# Design review: an antibody Fv against a Pantoea wallisii fimbrial-type adhesion protein

The starting design was an antibody Fv positioned across strands and loops of a fimbrial-type adhesion domain-containing protein from Pantoea wallisii.

Target sequence: MLFTSIAVFADVTITVKGNIIAPPSCVINSGGTATTDFGSFNATEVDGFSHRKEVAYTVSCQSPPSNLMKLRIDGTQADFGFALKTDKPDLALTLFKDSQQIQLGQWVNFTWPTLPKLYAVPAKRPGSTLTGGDFSASATLVVDYQ

Starting design: VH: EVQLVESGGGLVQPGKSLKLSCEASGFLFDFYYMHWVRQAPGRGLESVAYINQDGDKTKYADAVKGRFTVSRDNAKNLLFLQMNILKSEDTAMYYCARRDPFRTYWGQGTMVTVSS VL: DIQMTQSPSSLPASLGDRVTINCQASQDIGIDLNWYQQKPGKAPKLLIYYTDELEDGVPSRFSGSGSGRDSSFTISSLESEDIGSYYCQQQKSKRITFGPGTKLEIK

This is the structural model for those sequences.
Amino acid sequence: MLFTSIAVFADVTITVKGNIIAPPSCVINSGGTATTDFGSFNATEVDGFSHRKEVAYTVSCQSPPSNLMKLRIDGTQADFGFALKTDKPDLALTLFKDSQQIQLGQWVNFTWPTLPKLYAVPAKRPGSTLTGGDFSASATLVVDYQ
Amino acid sequence: EVQLVESGGGLVQPGKSLKLSCEASGFLFDFYYMHWVRQAPGRGLESVAYINQDGDKTKYADAVKGRFTVSRDNAKNLLFLQMNILKSEDTAMYYCARRDPFRTYWGQGTMVTVSS
Amino acid sequence: DIQMTQSPSSLPASLGDRVTINCQASQDIGIDLNWYQQKPGKAPKLLIYYTDELEDGVPSRFSGSGSGRDSSFTISSLESEDIGSYYCQQQKSKRITFGPGTKLEIK
């Protein structure tokens, strides 16, 4: 009898640091970082649509000069596609604003105080076999006025 | 823009074979599982098969297991459905589909009619 | 596989009526559920994704709700252009599956 080893990701997180270009009428993540935990899942479940996770973040503004704002996510792109690099070479995170996939560095509009939902979805390098273990990724959320 | 264009449908006799194709554009084809979905005339939608990114894992509806084979050519952005031993109940519009975490993208469909 | 059921299978309704279609899954799908409208001879058109999120360009009279195994779709005030078939579709599992459909008819 052959036993097939199944790789499992144990602690999967994304950390988002905030940055704002405009005058200090707004604060992202209370001036700190926000961490989102994906929990544990099987590496064979990385299919580009499973294990979607909403990315935690906040934007708090006082008397902003405009409610018409935009955001972008900055970070290191994986070398195999339009995805946020993780510390696991063949694993990346595709990013979504609401239901629409976005790229790193892409500005997307929103109207404060309604914050768009941001999601991250595991994706693998085409042709690779993922190994188990922990992974993490980090990104910077940048907010500006339209 | 995600575009999926099916082809290869037609009229075929029971017991014969037919191969459907789907040409994909507007996205990184080899990042995604691809799907075939069918709809018999006057009937609901039925998922037929899917294939993973690399083409090495497939899954089939019970009604088509052993008769249908899904495959893909990632270099050409093509998805295929080889349909063998066709039966009259396989008569349907066949759609190529791609999913992401939120929705499924559909082609226009190609009609397969299996009749004596 | 996750089996999906819908009720009712056929739904006659009058213009202006509030219409509700129910969908049940054979196991927990959380909020991974879409609703499609299909006109004869056309591919399905996405109306609602992720249980309650309205697709761009879809009128606000359409809405969805639910979680787990039970979901519903509502048209707040039926218009003549809403005639067609409606399908729920789960996205929890790798093989997507559909409800059997609800045929919405005026009268």
């Amino acid at each position: 009898m052959l036993f097939t080893s199944i790789a499992v990701f144990a602690d999967v997180t994304i950390t988002v640091k905030g940055n704002i270009i405009a005058p200090p009428s707004c604060v992202i993540n209370s001036g700190g970082t926000a961490t989102t935990d994906f929990g544990s899942f099987n590496a064979t479940e990385v299919d580009g649509f499973s294990h979607r996770k909403e990315v935690a973040y906040t934007v708090s503004c006082q008397s902003p000069p405009s409610n018409l704002m935009k955001l972008r996510i900055d970070g290191t792109q994986a070398d195999f596609g339009f995805a946020l690099k993780t510390d696991k070479p063949d694993l990346a995170l595709t990013l979504f604003k609401d239901s629409q996939q976005i790229q790193l560095g892409q500005w997307v509009n929103f109207t404060w105080p309604t914050l768009p939902k941001l999601y991250a979805v595991p994706a693998k390098r085409p042709g690779s076999t993922l190994t188990g273990g922990d992974f993490s990724a980090s990104a910077t959320l940048v907010v500006d006025y339209q | 823009e995600v575009q999926l264009v099916e082809s290869g449908g037609g009229l075929v006799q029971p017991g014969k074979s037919l191969k459907l194709s789907c040409e994909a554009s507007g996205f990184l084809f080899d990042f995604y599982y691809m799907h075939w979905v069918r709809q018999a005339p006057g009937r609901g939608l039925e998922s037929v098969a899917y294939i993973n990114q690399d083409g090495d894992k497939t899954k089939y509806a019970d009604a088509v297991k052993g008769r249908f084979t899904v495959s893909r050519d990632n270099a050409k952005n093509l998805l295929f459905l080889q349909m063998n031993i066709l039966k009259s109940e396989d008569t349907a519009m066949y759609y190529c589909a791609r999913r992401d975490p939120f929705r499924t993208y559909w082609g226009q469909g190609t009609m397969v009619t299996v009749s004596s | 596989d996750i089996q999906m059921t819908q009720s009712p299978s056929s739904l006659p309704a009058s213009l202006g009526d509030r219409v509700t279609i129910n969908c049940q899954a054979s196991q927990d799908i959380g909020i991974d559920l879409n609703w499609y409208q299909q006109k004869p001879g056309k591919a399905p058109k996405l109306l609602i994704y992720y249980t309650d999120e309205l697709e761009d360009g879809v009128p606000s009279r359409f809405s969805g709700s639910g979680s787990g195994r039970d979901s519903s779709f509502t048209i707040s005030s039926l218009e003549s252009e809403d005639i067609g078939s409606y399908y729920c579709q789960q996205q929890k599992s790798k093989r997507i599956t559909f409800g059997p459909g609800t045929k919405l008819e005026i009268k």

H: and L: mark the binder's heavy and light chains, and target residues have no prefix. Numbering is sequential along each chain. All structures and effects came from comparing computed predictions, not from measurements.

CDR-H3 sat centrally, against F49, R52, F96, S99, Y119 and V121. CDR-H1 covered F80, F82 and P126, CDR-H2 reached K124, and the light chain formed salt bridges with D47, R52 and K117.

## H:D54F, H:F102V and L:D32L

H:D54 paired with K124 and hydrogen-bonded to the G127 backbone, H:F102 lay against R52, F96, S99 and Y119, and L:D32 paired with R52. The predicted affinity conferred by these substitutions trailed far behind that of the starting design. The mutant could not be placed reliably. Removing two salt bridges while shrinking a central side chain may have cost too much.

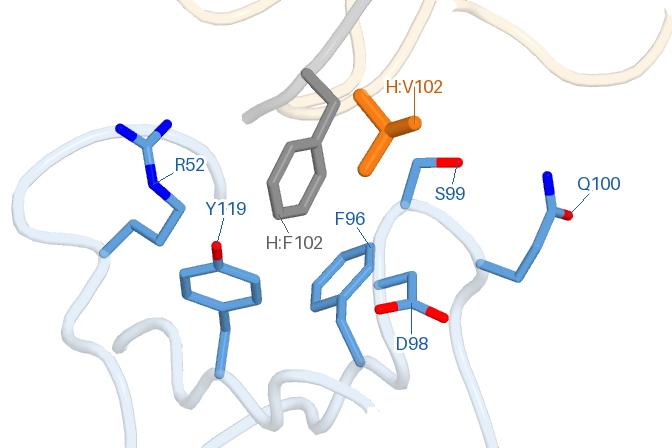
H:F102V laid onto the starting pose near R52, F96, S99 and Y119, with the old side chain gray, the new one orange and target residues blue. Only one of the repeated predictions is pictured each time, with dashes for its possible hydrogen bonds; the description keeps to bonds found in a majority of the models.

## H:L28I, H:F102L and L:D32N

H:L28 rested on F82, while H:F102 and L:D32 both met R52. Together, the changes were predicted to hurt binding badly. No dependable pose emerged to explain why, although asparagine lacks the charge needed for the R52 salt bridge.

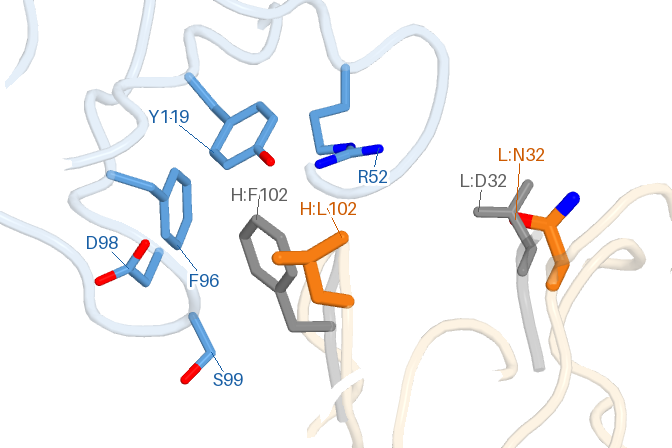
H:F102L and L:D32N with R52, F96, S99 and Y119.

## H:Y33K, H:P101N and L:Y50L

H:Y33 contacted D47 and F49, H:P101 nestled among F49, R52, F96 and V121, and L:Y50 engaged R52 and Y119. The computed effect was strongly unfavorable for binding. The mutant's placement was uncertain, but replacing three rings plausibly removed much of the complementary surface.

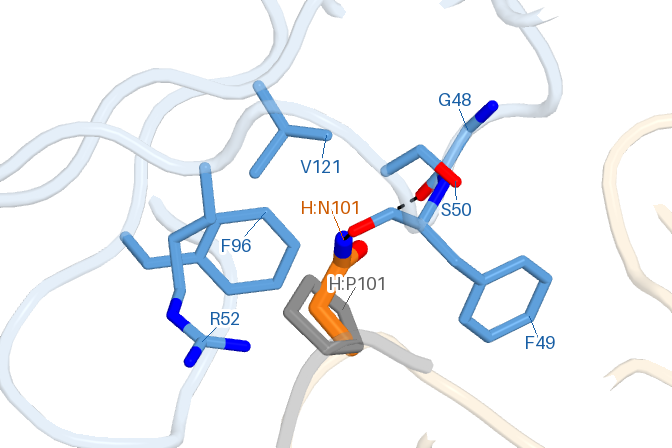
H:P101N with F49, R52, F96 and V121.

## H:F31L, H:D54F and H:F102L

H:F31 lay against F80 and P126, H:D54 held K124 and G127, and H:F102 covered the patch around F96. For this mutant, predicted affinity declined steeply. With no trustworthy pose, the loss could not be assigned to any one substitution, and the starting design remained in place.

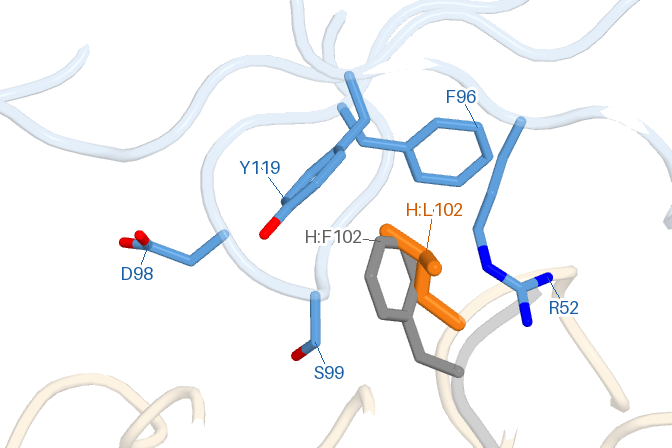
H:F102L with R52, F96, S99 and Y119.

## H:F102M

This substitution replaced only the phenylalanine contacting R52, F96, S99 and Y119. Modelled binding strength seemed higher than for the starting design, and H:F102M was carried forward.

Methionine kept all four partners. H:Q53 gained a hydrogen bond to the D47 backbone, H:R103 settled against S99, and L:Y49 reached D98. A flexible, unbranched side chain may have let the surrounding loops seat better. Valine and leucine had appeared only alongside other substitutions, so their own effects remained unknown.

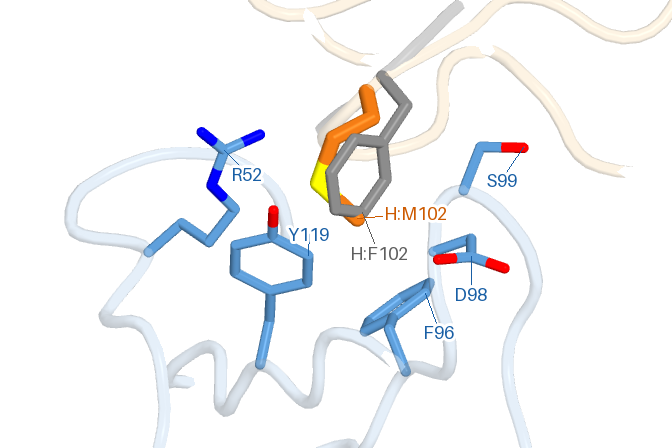
H:F102M with R52, F96, S99 and Y119.

## H:L28K

H:L28 now rested on G81 and F82. The predicted affinity conferred by H:L28K fell short of that of the best design so far. Lysine only grazed F80 and P126, and the H:Q53 bond to D47 disappeared. In this setting, it apparently failed to replace leucine's hydrophobic packing.

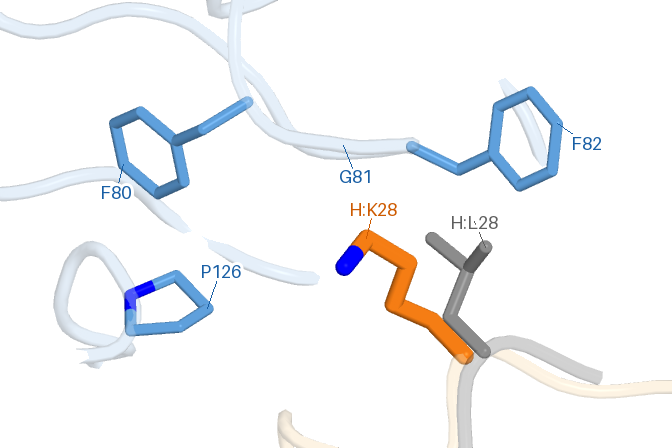
H:L28K with F80, G81, F82 and P126.

## H:L28K, H:T104L and L:E53D

H:L28 contacted G81 and F82, H:T104 had no persistent target partner, and L:E53 paired with K117. The combined change helped predicted binding, and all three substitutions were kept.

This time H:K28 lay against F82. L:D53 preserved the salt bridge, H:L104 made no lasting target contact, and L:Y49 gained a hydrogen bond to the S99 backbone. Since H:L28K alone had been unfavorable, the benefit probably depended on one or both of its companions, perhaps through a change in loop seating.

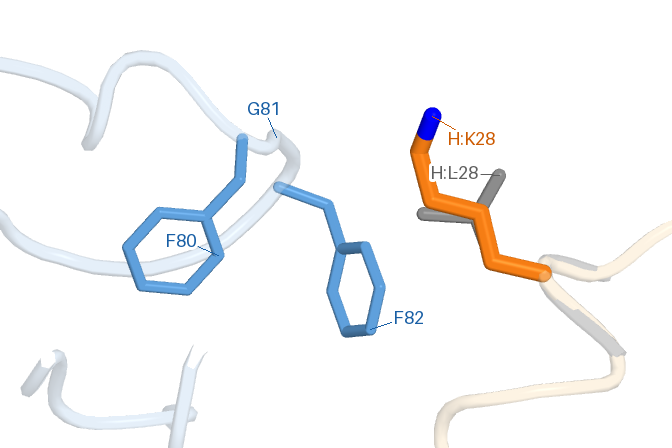
H:L28K with F80, G81 and F82.

## H:R103Q

H:R103 leaned on S99. The computed effect of H:R103Q was unfavorable for binding. Glutamine merely brushed S99 and Q100, suggesting that arginine's reach, or possibly its charge, mattered beside this loop.

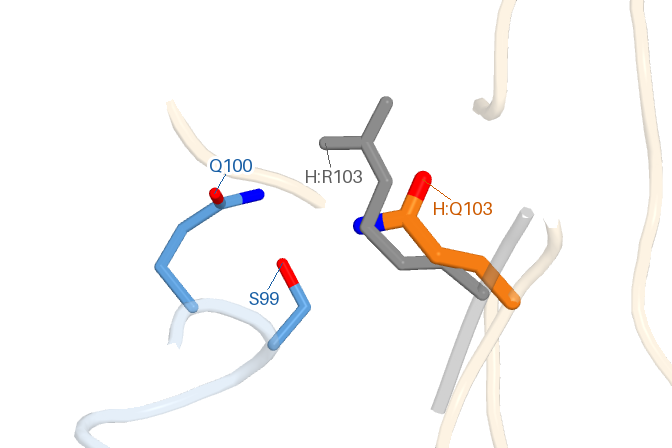
H:R103Q with S99 and Q100.

## H:Y105N, L:Y49W and L:Y50P

H:Y105 skimmed S99 and Q100, and the framework residue L:Y49 engaged D98 and S99. L:Y50 hydrogen-bonded to R52 and lay against both it and Y119. For this mutant, predicted affinity declined sharply.

L:W49 retained its packing but lacked the S99 backbone bond, while L:P50 and H:N105 had no stable target contacts. The L:D56 salt bridge to K97 was among the other losses. Proline may have both uncovered R52 and distorted CDR-L2, though its effect was not isolated.

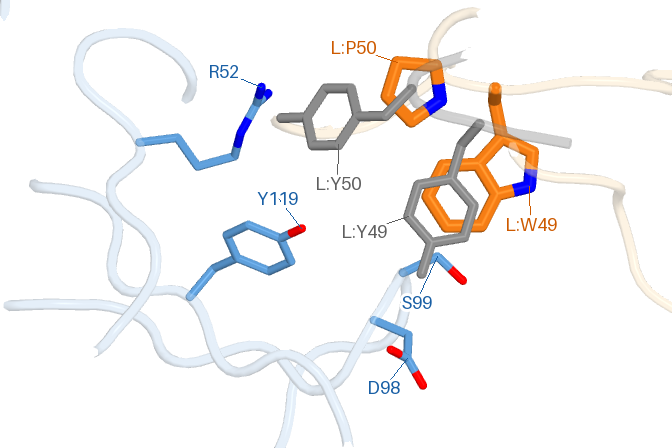
L:Y49W and L:Y50P with R52, D98, S99 and Y119.

## H:P101A, H:Y105K and L:K94R

H:P101 contacted F49, F96 and V121, H:Y105 lightly touched S99 and Q100, and L:K94 paired with D47 while resting on F49. Modelled binding strength seemed about level with the best design so far, and the substitutions were not kept.

Alanine retained proline's partners and added R52, L:R94 kept the salt bridge and bonded to the T44 backbone, and H:K105 only grazed Q100. These gains may have been offset as L:D32 lost R52 and L:Y50 lost Y119.

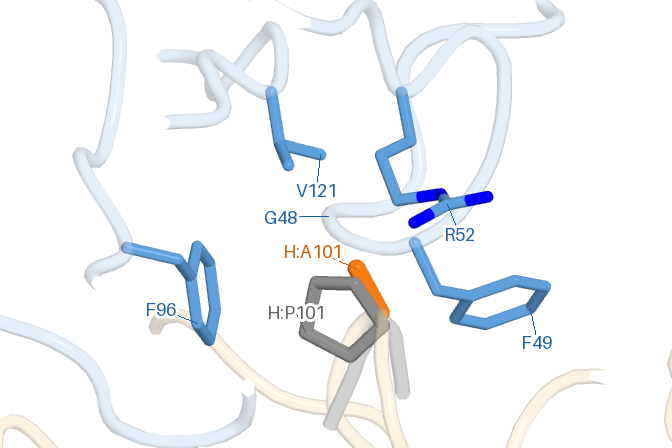
H:P101A with F49, R52, F96 and V121.

## H:K28W, H:F31I and H:R98S

H:K28 rested on F82, H:F31 covered F80 and P126, and H:R98 scarcely reached Q101. The predicted affinity conferred by these substitutions exceeded that of the best design so far, and all three were carried forward.

Tryptophan spread across F80, G81 and F82, isoleucine met G81 and P126, and serine had no regular target partner. H:D100 gained contact with F96, and H:Q53 moved its backbone bond from D47 to V46. Broader coverage of the aromatic loop may have outweighed losing the L:D32 bridge to R52 and the L:Y50 contact with Y119, but no single substitution could be credited.

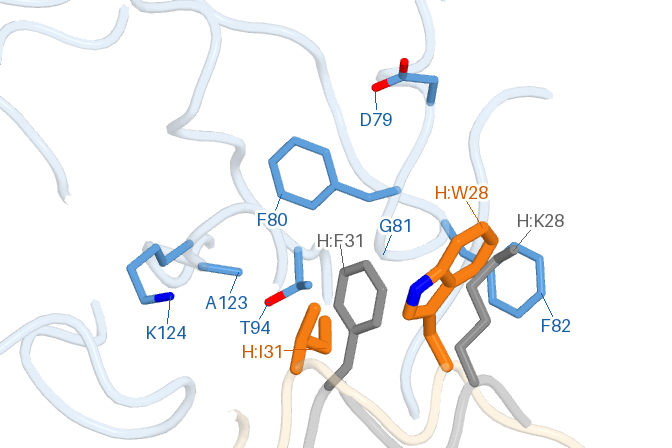
H:F31I and H:K28W with F80, G81 and F82.

## H:Y33V, L:Y50G and L:D53E

H:Y33 lay against D47 and F49, L:Y50 covered R52, and L:D53 paired with K117. This change was predicted to hurt binding severely. Valine kept only F49, glycine lost hold of R52, and the hydrogen bonds from L:Y49 and L:E55 to S99 vanished. Glutamate still reached K117, making the missing tyrosines the likelier cause.

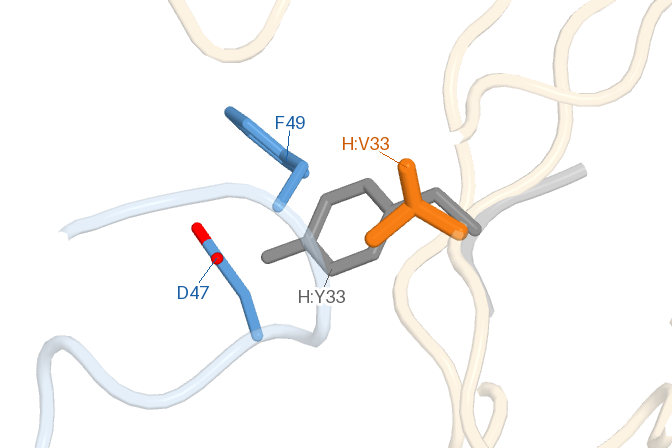
H:Y33V with D47 and F49.

## H:R99I

H:R99 rested against F49. The computed effect of H:R99I was strongly unfavorable for binding. Isoleucine still touched F49, but H:Y33 no longer did, and H:Y32 lost its bond to Q101, while H:I31 and L:K94 gained contacts. These shifts did not readily explain so large a loss. Arginine may have supported the neighboring loops.

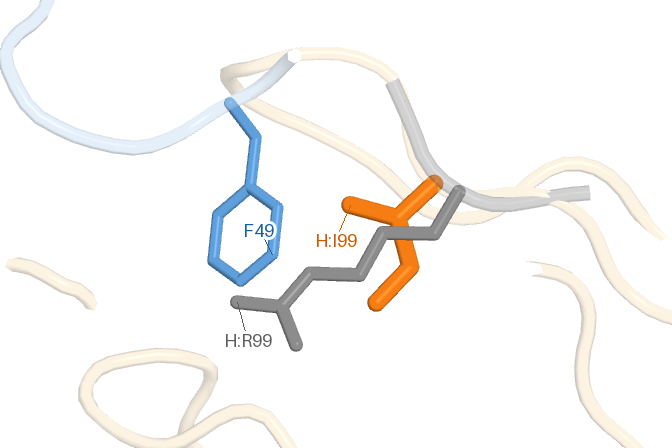
H:R99I with F49.

## H:Y32F

H:Y32 hydrogen-bonded to Q101. For the H:Y32F mutant, predicted affinity held roughly steady, and tyrosine was retained. Phenylalanine made only glancing contact with G48 and Q101, so the hydrogen bond probably contributed little.

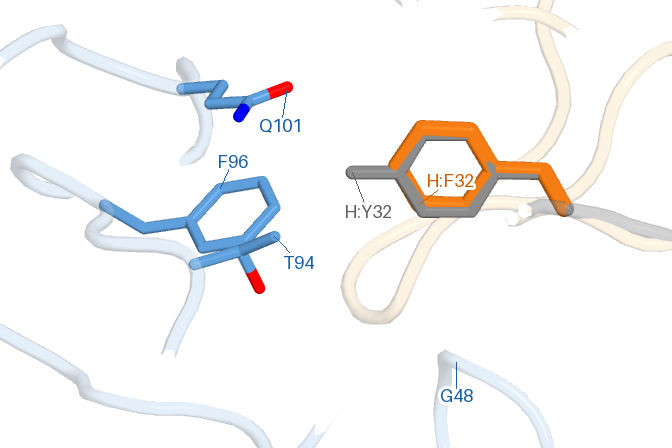
H:Y32F with G48, T94, F96 and Q101.

## H:D54Y

H:D54 formed a salt bridge with K124 and a hydrogen bond to the G127 backbone. Modelled binding strength for H:D54Y seemed far lower than for the best design so far. Tyrosine hydrogen-bonded to K124 and lay against it and P126, but both original interactions disappeared, as did the H:Q53 bond to V46. Added packing apparently could not replace a compact negative charge.

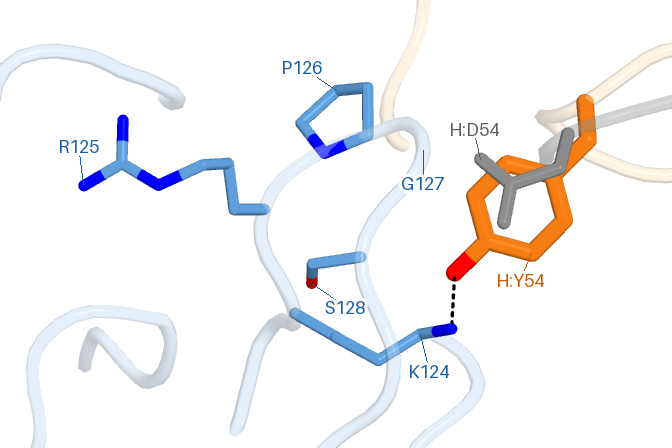
H:D54Y with K124, P126 and G127.

## The final design

The best design overall came from the H:K28W, H:F31I and H:R98S mutant. Relative to the start, it carried H:L28W, H:F31I, H:R98S, H:F102M, H:T104L and L:E53D. Its predicted binding was far better, and its interface was modelled with confidence.

Final sequence: VH: EVQLVESGGGLVQPGKSLKLSCEASGFWFDIYYMHWVRQAPGRGLESVAYINQDGDKTKYADAVKGRFTVSRDNAKNLLFLQMNILKSEDTAMYYCASRDPMRLYWGQGTMVTVSS VL: DIQMTQSPSSLPASLGDRVTINCQASQDIGIDLNWYQQKPGKAPKLLIYYTDDLEDGVPSRFSGSGSGRDSSFTISSLESEDIGSYYCQQQKSKRITFGPGTKLEIK

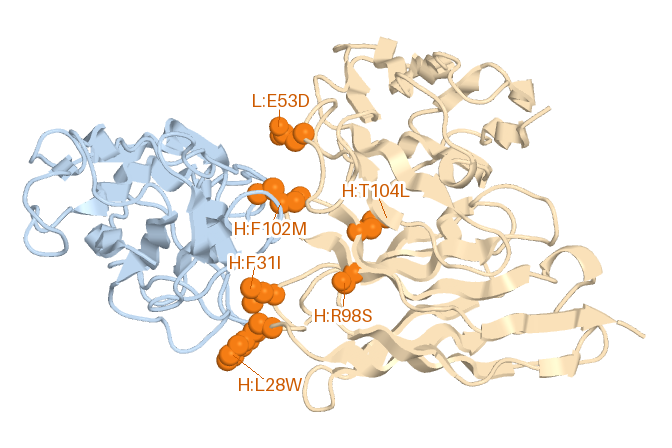
The final complex, with the target pale blue, the binder pale orange and side chains that differ from the start as orange spheres.

## What this target wants from a binder

The predictions favored methionine at H:102 against R52, F96, S99 and Y119, with a small neighbor at H:101. They favored aspartate at H:54 for K124 and G127, and arginines at H:99 beside F49 and H:103 beside S99. Within combinations, tryptophan at H:28 and isoleucine at H:31 suited the loop from F80 to F82. An acid at L:53 and a base at L:94 maintained the bridges to K117 and D47, though neither charge was ever removed.

The predictions argued against aromatic residues at H:54, isoleucine at H:99 and glutamine at H:103. Every mutant lacking H:Y33 or L:Y50 also fared far worse, always with other substitutions present, so both tyrosines appeared worth preserving. The H:Y32 hydroxyl, by contrast, appeared dispensable.